Researcher: The target is a recombination protein, with this sequence: MHTETKHTKIPARVMAAVALRDSVNGPATCIICGAPGGPWCHVVRRSQGGRGDTERNIVTLCYECHYAFDEGLFMERLKPLGFECQQDVVDSVEEYIKGSYPDWTRESVTYHKWGDFSR

The starting design is a 70-residue minibinder: MTEEMKEHLKAQKVFVETEAAHLSKEKGEEFKEEVSKELDEIAKNSKTVEEMDDKVEDMYEKYFGKYGLN

Backbone model:
Amino acid sequence: MHTETKHTKIPARVMAAVALRDSVNGPATCIICGAPGGPWCHVVRRSQGGRGDTERNIVTLCYECHYAFDEGLFMERLKPLGFECQQDVVDSVEEYIKGSYPDWTRESVTYHKWGDFSR
Amino acid sequence: MTEEMKEHLKAQKVFVETEAAHLSKEKGEEFKEEVSKELDEIAKNSKTVEEMDDKVEDMYEKYFGKYGLN
């Protein structure tokens, strides 16, 4: 837990806010396929400076949908739901986030090197 | 408790339910019961959301390790 970018680590407070947002009447479910639970996924990747300290950059995705979003894997199970390719999954996640936060942009959840001095 | 702290506690309980869903039915119920009790105690003994967060992080590290959720 060193600061491998403490700004991309997901604090418990953020995980809880995401779980509440992504639930209806029970545990949070995958926003793509409805399967229960996480893992939680960065919308803007950690490797690209995506923040972990805001629910605006985190969504609930099941294991397979997480890999579909990040790598384009496991797409066959998503085709019946209307996802033809990885980009369709990416677009759906971003649409979901923009639905929750209409002013959302990728920049709004990405650290800017010299503007993010919090350490 | 403040309204902010009540909302925070509610969100933490939804998160606990979310984590419990990864466990067997029996283990999930044990996890929820134990962690919910400790969440209530943390909320009772905290004056701010920040104080709750600090305590909650330590508690989750303990229970996620105990139940193999990390």
């Amino acid at each position: 837990m060193h600061t491998e970018t403490k700004h991309t680590k997901i604090p418990a407070r953020v995980m809880a806010a995401v779980a509440l947002r992504d639930s209806v009447n029970g545990p949070a479910t995958c926003i793509i396929c409805g399967a229960p639970g996480g893992p939680w996924c960065h919308v803007v990747r950690r490797s690209q400076g995506g923040r972990g300290d805001t629910e605006r950059n985190i969504v609930t995705l099941c294991y397979e949908c997480h890999y579909a979003f990040d790598e384009g894997l496991f797409m066959e199970r998503l085709k019946p739901l209307g996802f033809e390719c990885q980009q369709d999954v990416v677009d759906s996640v971003e649409e979901y986030i923009k639905g929750s936060y209409p002013d959302w942009t990728r920049e709004s959840v990405t650290y800017h090197k010299w503007g993010d001095f919090s350490r | 408790m403040t309204e902010e702290m009540k909302e925070h506690l509610k969100a933490q309980k939804v998160f606990v339910e979310t984590e419990a869903a990864h466990l067997s039915k029996e283990k999930g119920e044990e996890f929820k019961e134990e962690v919910s009790k400790e969440l209530d105690e943390i909320a009772k003994n905290s004056k701010t959301v920040e104080e709750m967060d600090d305590k909650v992080e330590d508690m989750y590290e303990k229970y996620f390790g105990k139940y193999g959720l990390n």

Where do they meet?

Modeller: The site is a target helix bearing Ala12, Arg13, Met15, Ala16, Ala19 and Leu20, plus loops around Pro27 and from Gly37 to Trp40. The binder's first helix lies across both parts, and its third meets target Ala12 and Arg13. All structures and effects here are computed predictions, with nothing measured in a lab.

Researcher: What does D53E do, in the binder's third helix?

Modeller: Computed binding goes down. Glutamate keeps aspartate's salt bridge to target Arg13, but binder Phe15 loses contact with target Ala19. The longer side chain may shift how the binder sits.

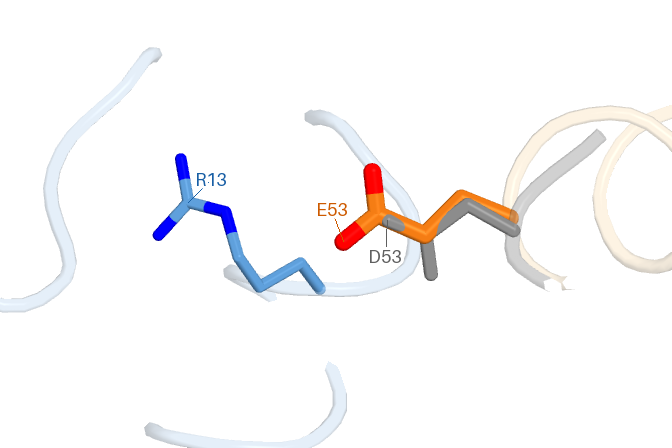
D53E beside target Arg13, with the old side chain gray, the new one orange and the target blue. Dashes in these pictures mark polar contacts in a single prediction; only those that persist from model to model count as bonds in the text.

Researcher: And A11L, in the first helix?

Modeller: Computed binding goes down sharply. Binder Ala11 rests against target Ala16 and Leu20, and with leucine the binder cannot be placed reliably. There is probably room for little more than a methyl group.

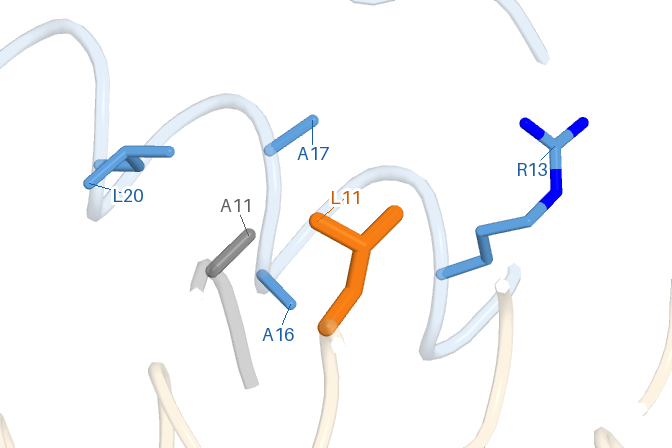
A11L with target Arg13, Ala16, Ala17 and Leu20.

Researcher: What about H22F, further along that helix?

Modeller: Computed binding is about level, so the starting design stays. Histidine touches target Gly37 and Gly38, hydrogen bonding to the Gly38 backbone. Phenylalanine cannot make that bond, but lies against target His2 and Gly38, which may compensate.

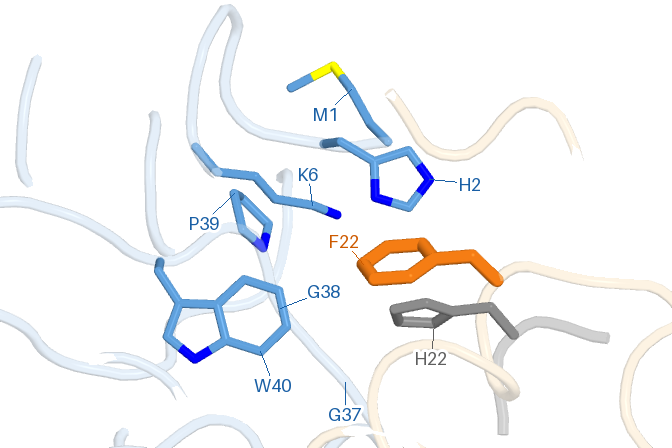
H22F with target residues including His2, Gly37, Gly38 and Trp40.

Researcher: How does Q12N fare, also in the first helix?

Modeller: Computed binding goes up, making this the best design so far. Glutamine presses against target Ala16, whereas the shorter asparagine only grazes it, and binder Lys10 gains contact with target Leu20. Less bulk may let the helices settle together better.

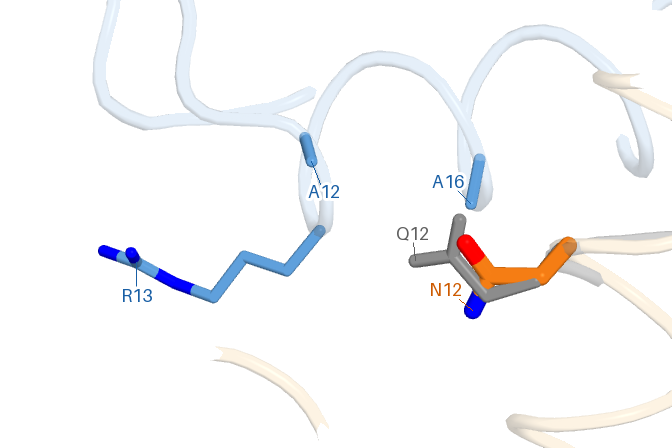
Q12N with target Ala12, Arg13 and Ala16.

Researcher: With Asn12 carried forward, what does V35A do?

Modeller: It sends computed binding down. Neither residue at this second-helix position has a lasting target contact, yet binder Thr18 loses target Gly37 and Trp40, and binder His22 loses Gly37 too. Valine may support the first helix from within the fold.

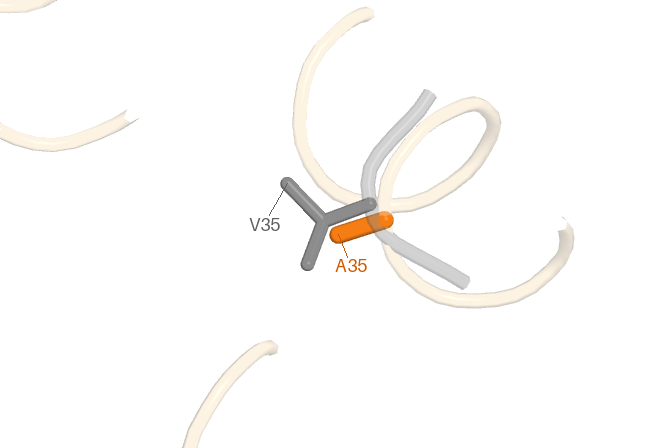
V35A, with no target residue close enough to draw.

Researcher: What happens with E57W, in the third helix?

Modeller: Computed binding goes far down. Binder Glu57 touches target Ala12 and hydrogen bonds to its backbone, while the tryptophan candidate has no dependable docked structure. Backbone NH groups near the start of a helix often need an acceptor, which glutamate offers and tryptophan does not.

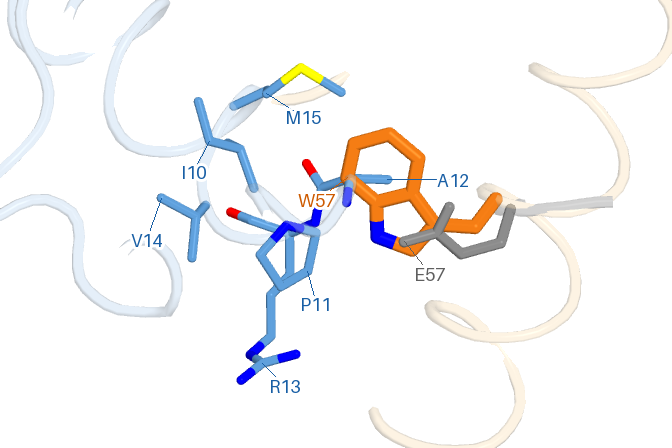
E57W overlaid on the earlier design's pose, with target Ile10 through Met15.

Researcher: And E57L?

Modeller: Again computed binding goes down steeply. Leucine still touches target Ala12, but the hydrogen bond is gone, and binder Glu17 and Thr18 lose contacts with the target loops. Nonpolar contact alone seems a poor substitute.

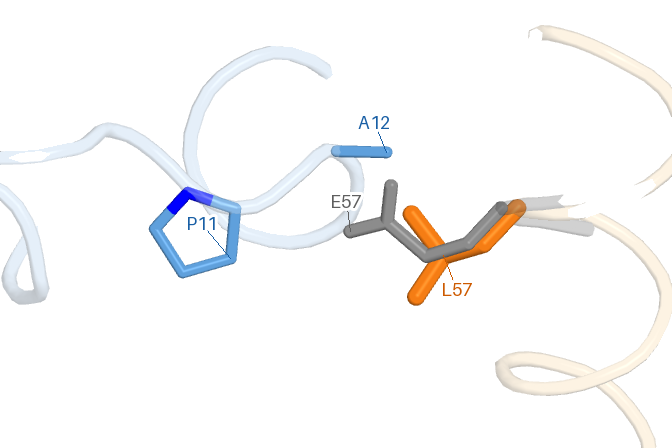
E57L with target Pro11 and Ala12.

Researcher: Back in the first helix, what about H22T?

Modeller: Computed binding goes down. In the best design so far, histidine rests on target Gly37, while threonine only brushes Gly37 and Gly38. Since phenylalanine is tolerated in the starting design, reaching this loop may take a larger side chain, such as a ring.

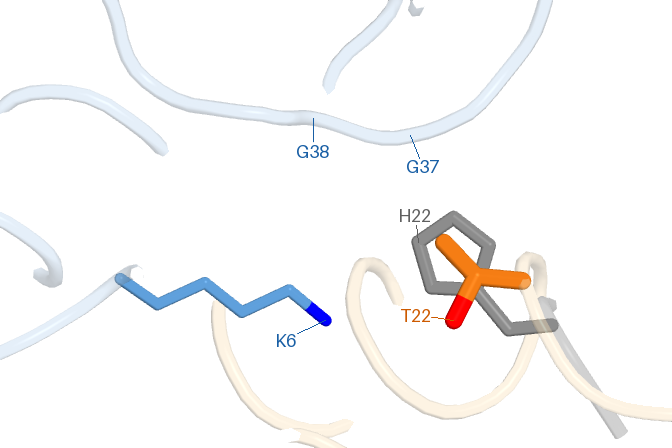
H22T with target Lys6, Gly37 and Gly38.

Researcher: What does V14S do in the same helix?

Modeller: It takes computed binding a long way down. Valine covers target Ala19 and Leu20, and with serine the binder's placement becomes uncertain. A small polar group probably cannot shield that hydrophobic patch.

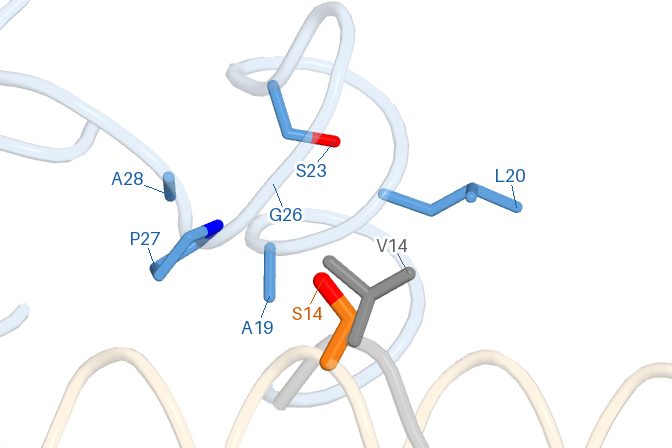
V14S with target residues including Ala19, Leu20, Ser23 and Pro27.

Researcher: How does E57H compare?

Modeller: Computed binding is far down, and no trustworthy complex emerges. Histidine can accept a hydrogen bond, but presumably lacks the reach or charge that suits glutamate to the target Ala12 backbone.

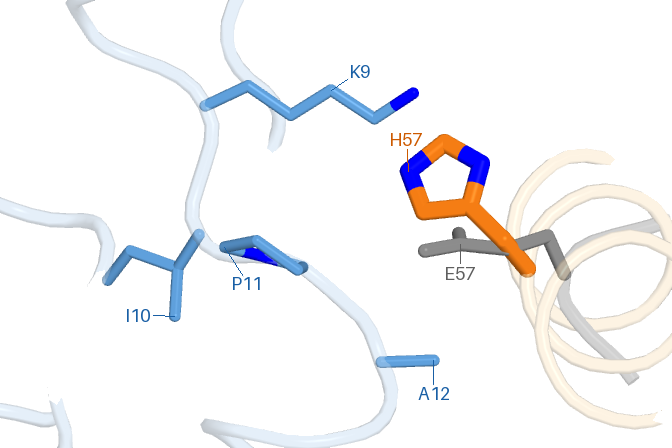
E57H with target Lys9, Ile10, Pro11 and Ala12.

Researcher: And E57R?

Modeller: Computed binding goes down heavily, with no reliable contacts to inspect. Arginine is a positively charged donor, so it is unlikely to replace glutamate's bond to target Ala12.

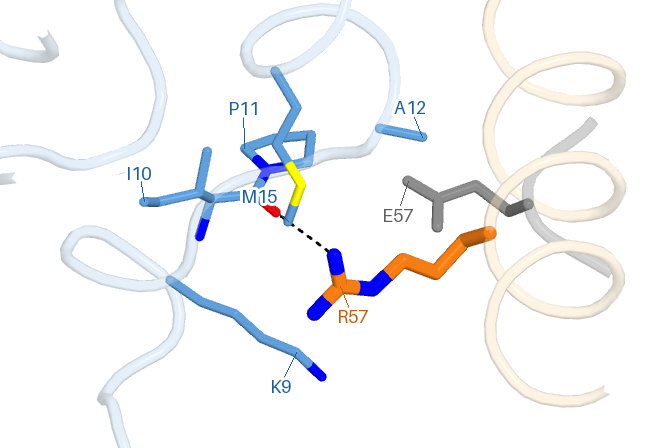
E57R with target Lys9 through Ala12 and Met15.

Researcher: What does A11L do now that its binder neighbour is Asn12?

Modeller: Computed binding still goes down sharply. Alanine's fit against target Ala16 and Leu20 again gives way to an uncertain arrangement. Shortening the neighbour apparently makes no room for leucine.

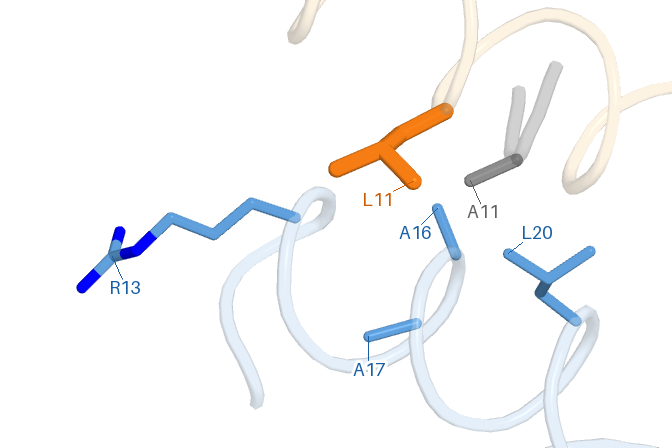
A11L beside target Arg13, Ala16, Ala17 and Leu20.

Researcher: What about N12Y+E57L?

Modeller: Together they bring computed binding far down, with no convincing docking. Leucine cannot keep glutamate's bond to target Ala12, and tyrosine adds bulk where asparagine skims target Ala16. E57L is very damaging alone, so tyrosine's share is unknown.

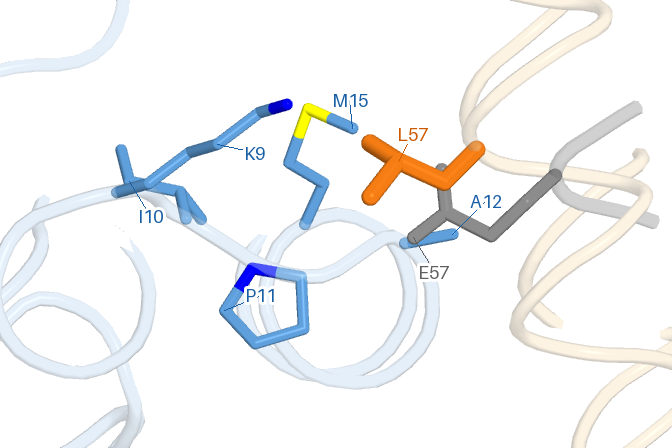
E57L with target Lys9, Ile10, Pro11, Ala12 and Met15.

Researcher: How does F15Y fare, in the first helix?

Modeller: Computed binding goes up, and this candidate becomes the best design so far. Tyrosine keeps the ring against target Met15, Ala16 and Ala19, though not Trp40. Binder His8, Glu17 and Thr18 also lose contact with target Arg13, Gly26 and Gly37, respectively. The added hydroxyl shows no hydrogen bond to the target, so the contacts leave the gain unexplained.

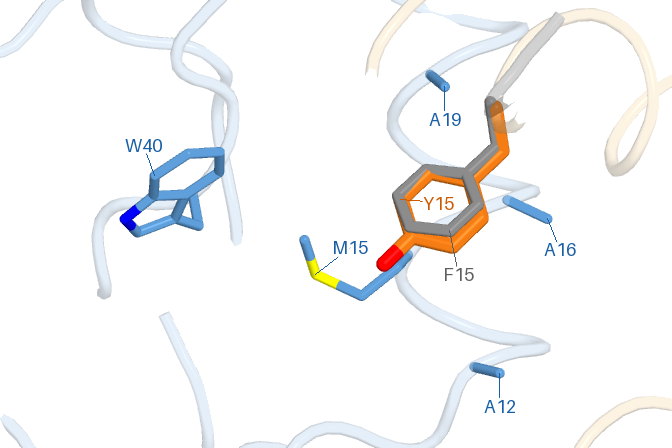
F15Y with target Ala12, Met15, Ala16, Ala19 and Trp40.

Researcher: Keeping Asn12 and Tyr15, what does E19I+D58E do?

Modeller: Computed binding goes up, and both mutations are kept. Binder positions 19, in the first helix, and 58, in the third, have no persistent target contact before or after. However, binder Tyr15 now reaches target Pro39, and binder His22 hydrogen bonds to the target Gly37 backbone. The effect looks indirect, and neither mutation can be credited alone.

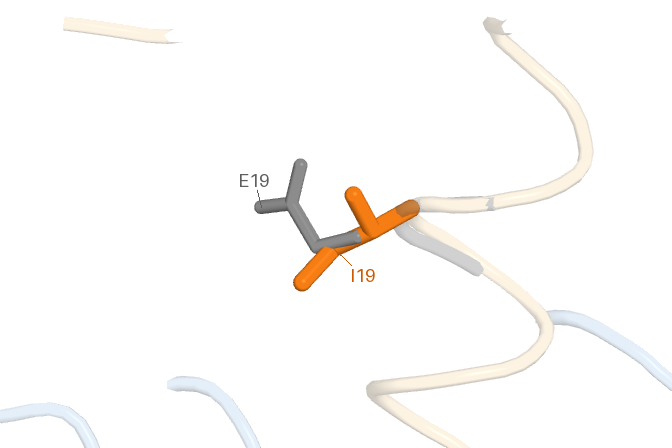
E19I, with no target residue near enough to show.

Researcher: On that background, what about E57K?

Modeller: Computed binding goes down steeply, leaving the binder's position unresolved. Lysine reverses the charge and offers no acceptor for the target Ala12 backbone, probably the same difficulty arginine has.

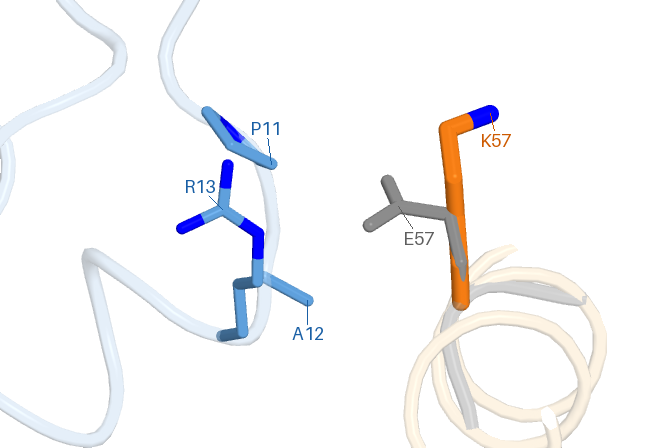
E57K overlaid on the earlier design's pose, with target Pro11, Ala12 and Arg13.

Researcher: And N12Q+Y15F, which restores the starting residues there?

Modeller: Computed binding goes far down. Glutamine leans on target Ala16 and even hydrogen bonds to the target Ala12 backbone. Phenylalanine keeps the helix contacts but loses target Pro39 and Trp40, both of which tyrosine touches in the best design so far. The loss cannot be divided between the mutations, but an extra hydrogen bond clearly guarantees no gain.

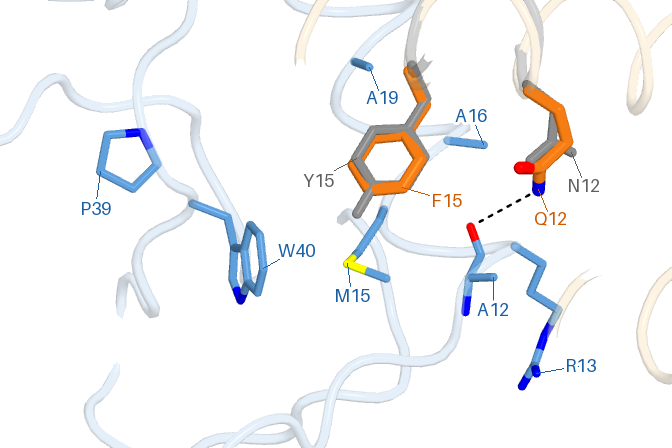
N12Q+Y15F with target residues including Ala12, Met15, Ala16, Pro39 and Trp40.

Researcher: What does N12M do?

Modeller: Computed binding goes down by a wide margin. Where asparagine hardly meets target Ala16, methionine lies against target Ala12, Arg13 and Ala16, while binder Tyr15 loses target Ala19. Like glutamine, the longer side chain may gain local contact at the expense of the overall fit.

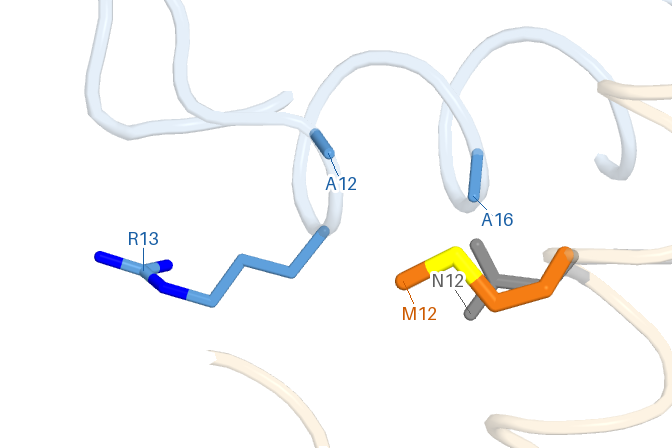
N12M with target Ala12, Arg13 and Ala16.

Researcher: Which design is best overall?

Modeller: The one carrying Q12N+F15Y+E19I+D58E. Its computed binding is far above the start, and its interface is predicted with confidence. Its sequence is: MTEEMKEHLKANKVYVETIAAHLSKEKGEEFKEEVSKELDEIAKNSKTVEEMDDKVEEMYEKYFGKYGLN

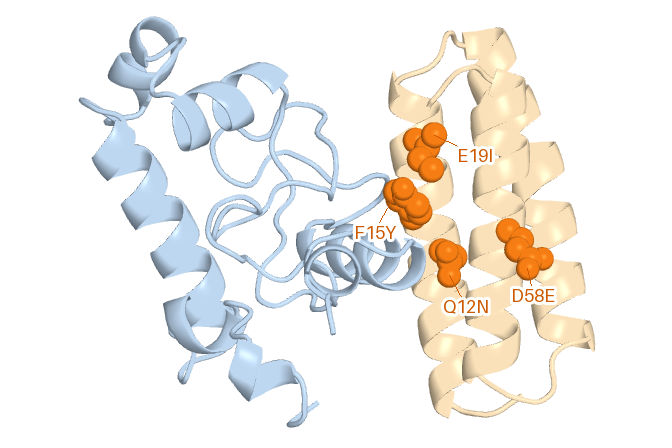
The whole final complex, with the target pale blue, the binder pale orange and side chains that differ from the start as orange spheres.

Researcher: So what does this target want from a binder?

Modeller: The predictions favor a close, largely nonpolar fit along the target helix. That means a small residue like binder Ala11 against target Ala16 and Leu20, and a hydrophobic one like binder Val14 over target Ala19 and Leu20. At binder position 15 they prefer tyrosine, spanning the helix and target Pro39 and Trp40, and at binder position 12, short asparagine over glutamine or methionine.

At the loops, binder Thr18 hydrogen bonds to the target Ala28 backbone, though no mutation tests it, and a ring at binder position 22 appears to suit the target's glycines. In the binder's third helix, the predictions favor aspartate at 53 beside target Arg13, and especially glutamate at 57, bonded to the target Ala12 backbone. They argue against bulk at binder positions 11 and 12, small polar residues at 14 and 22, and aromatic, aliphatic or positive replacements for Glu57.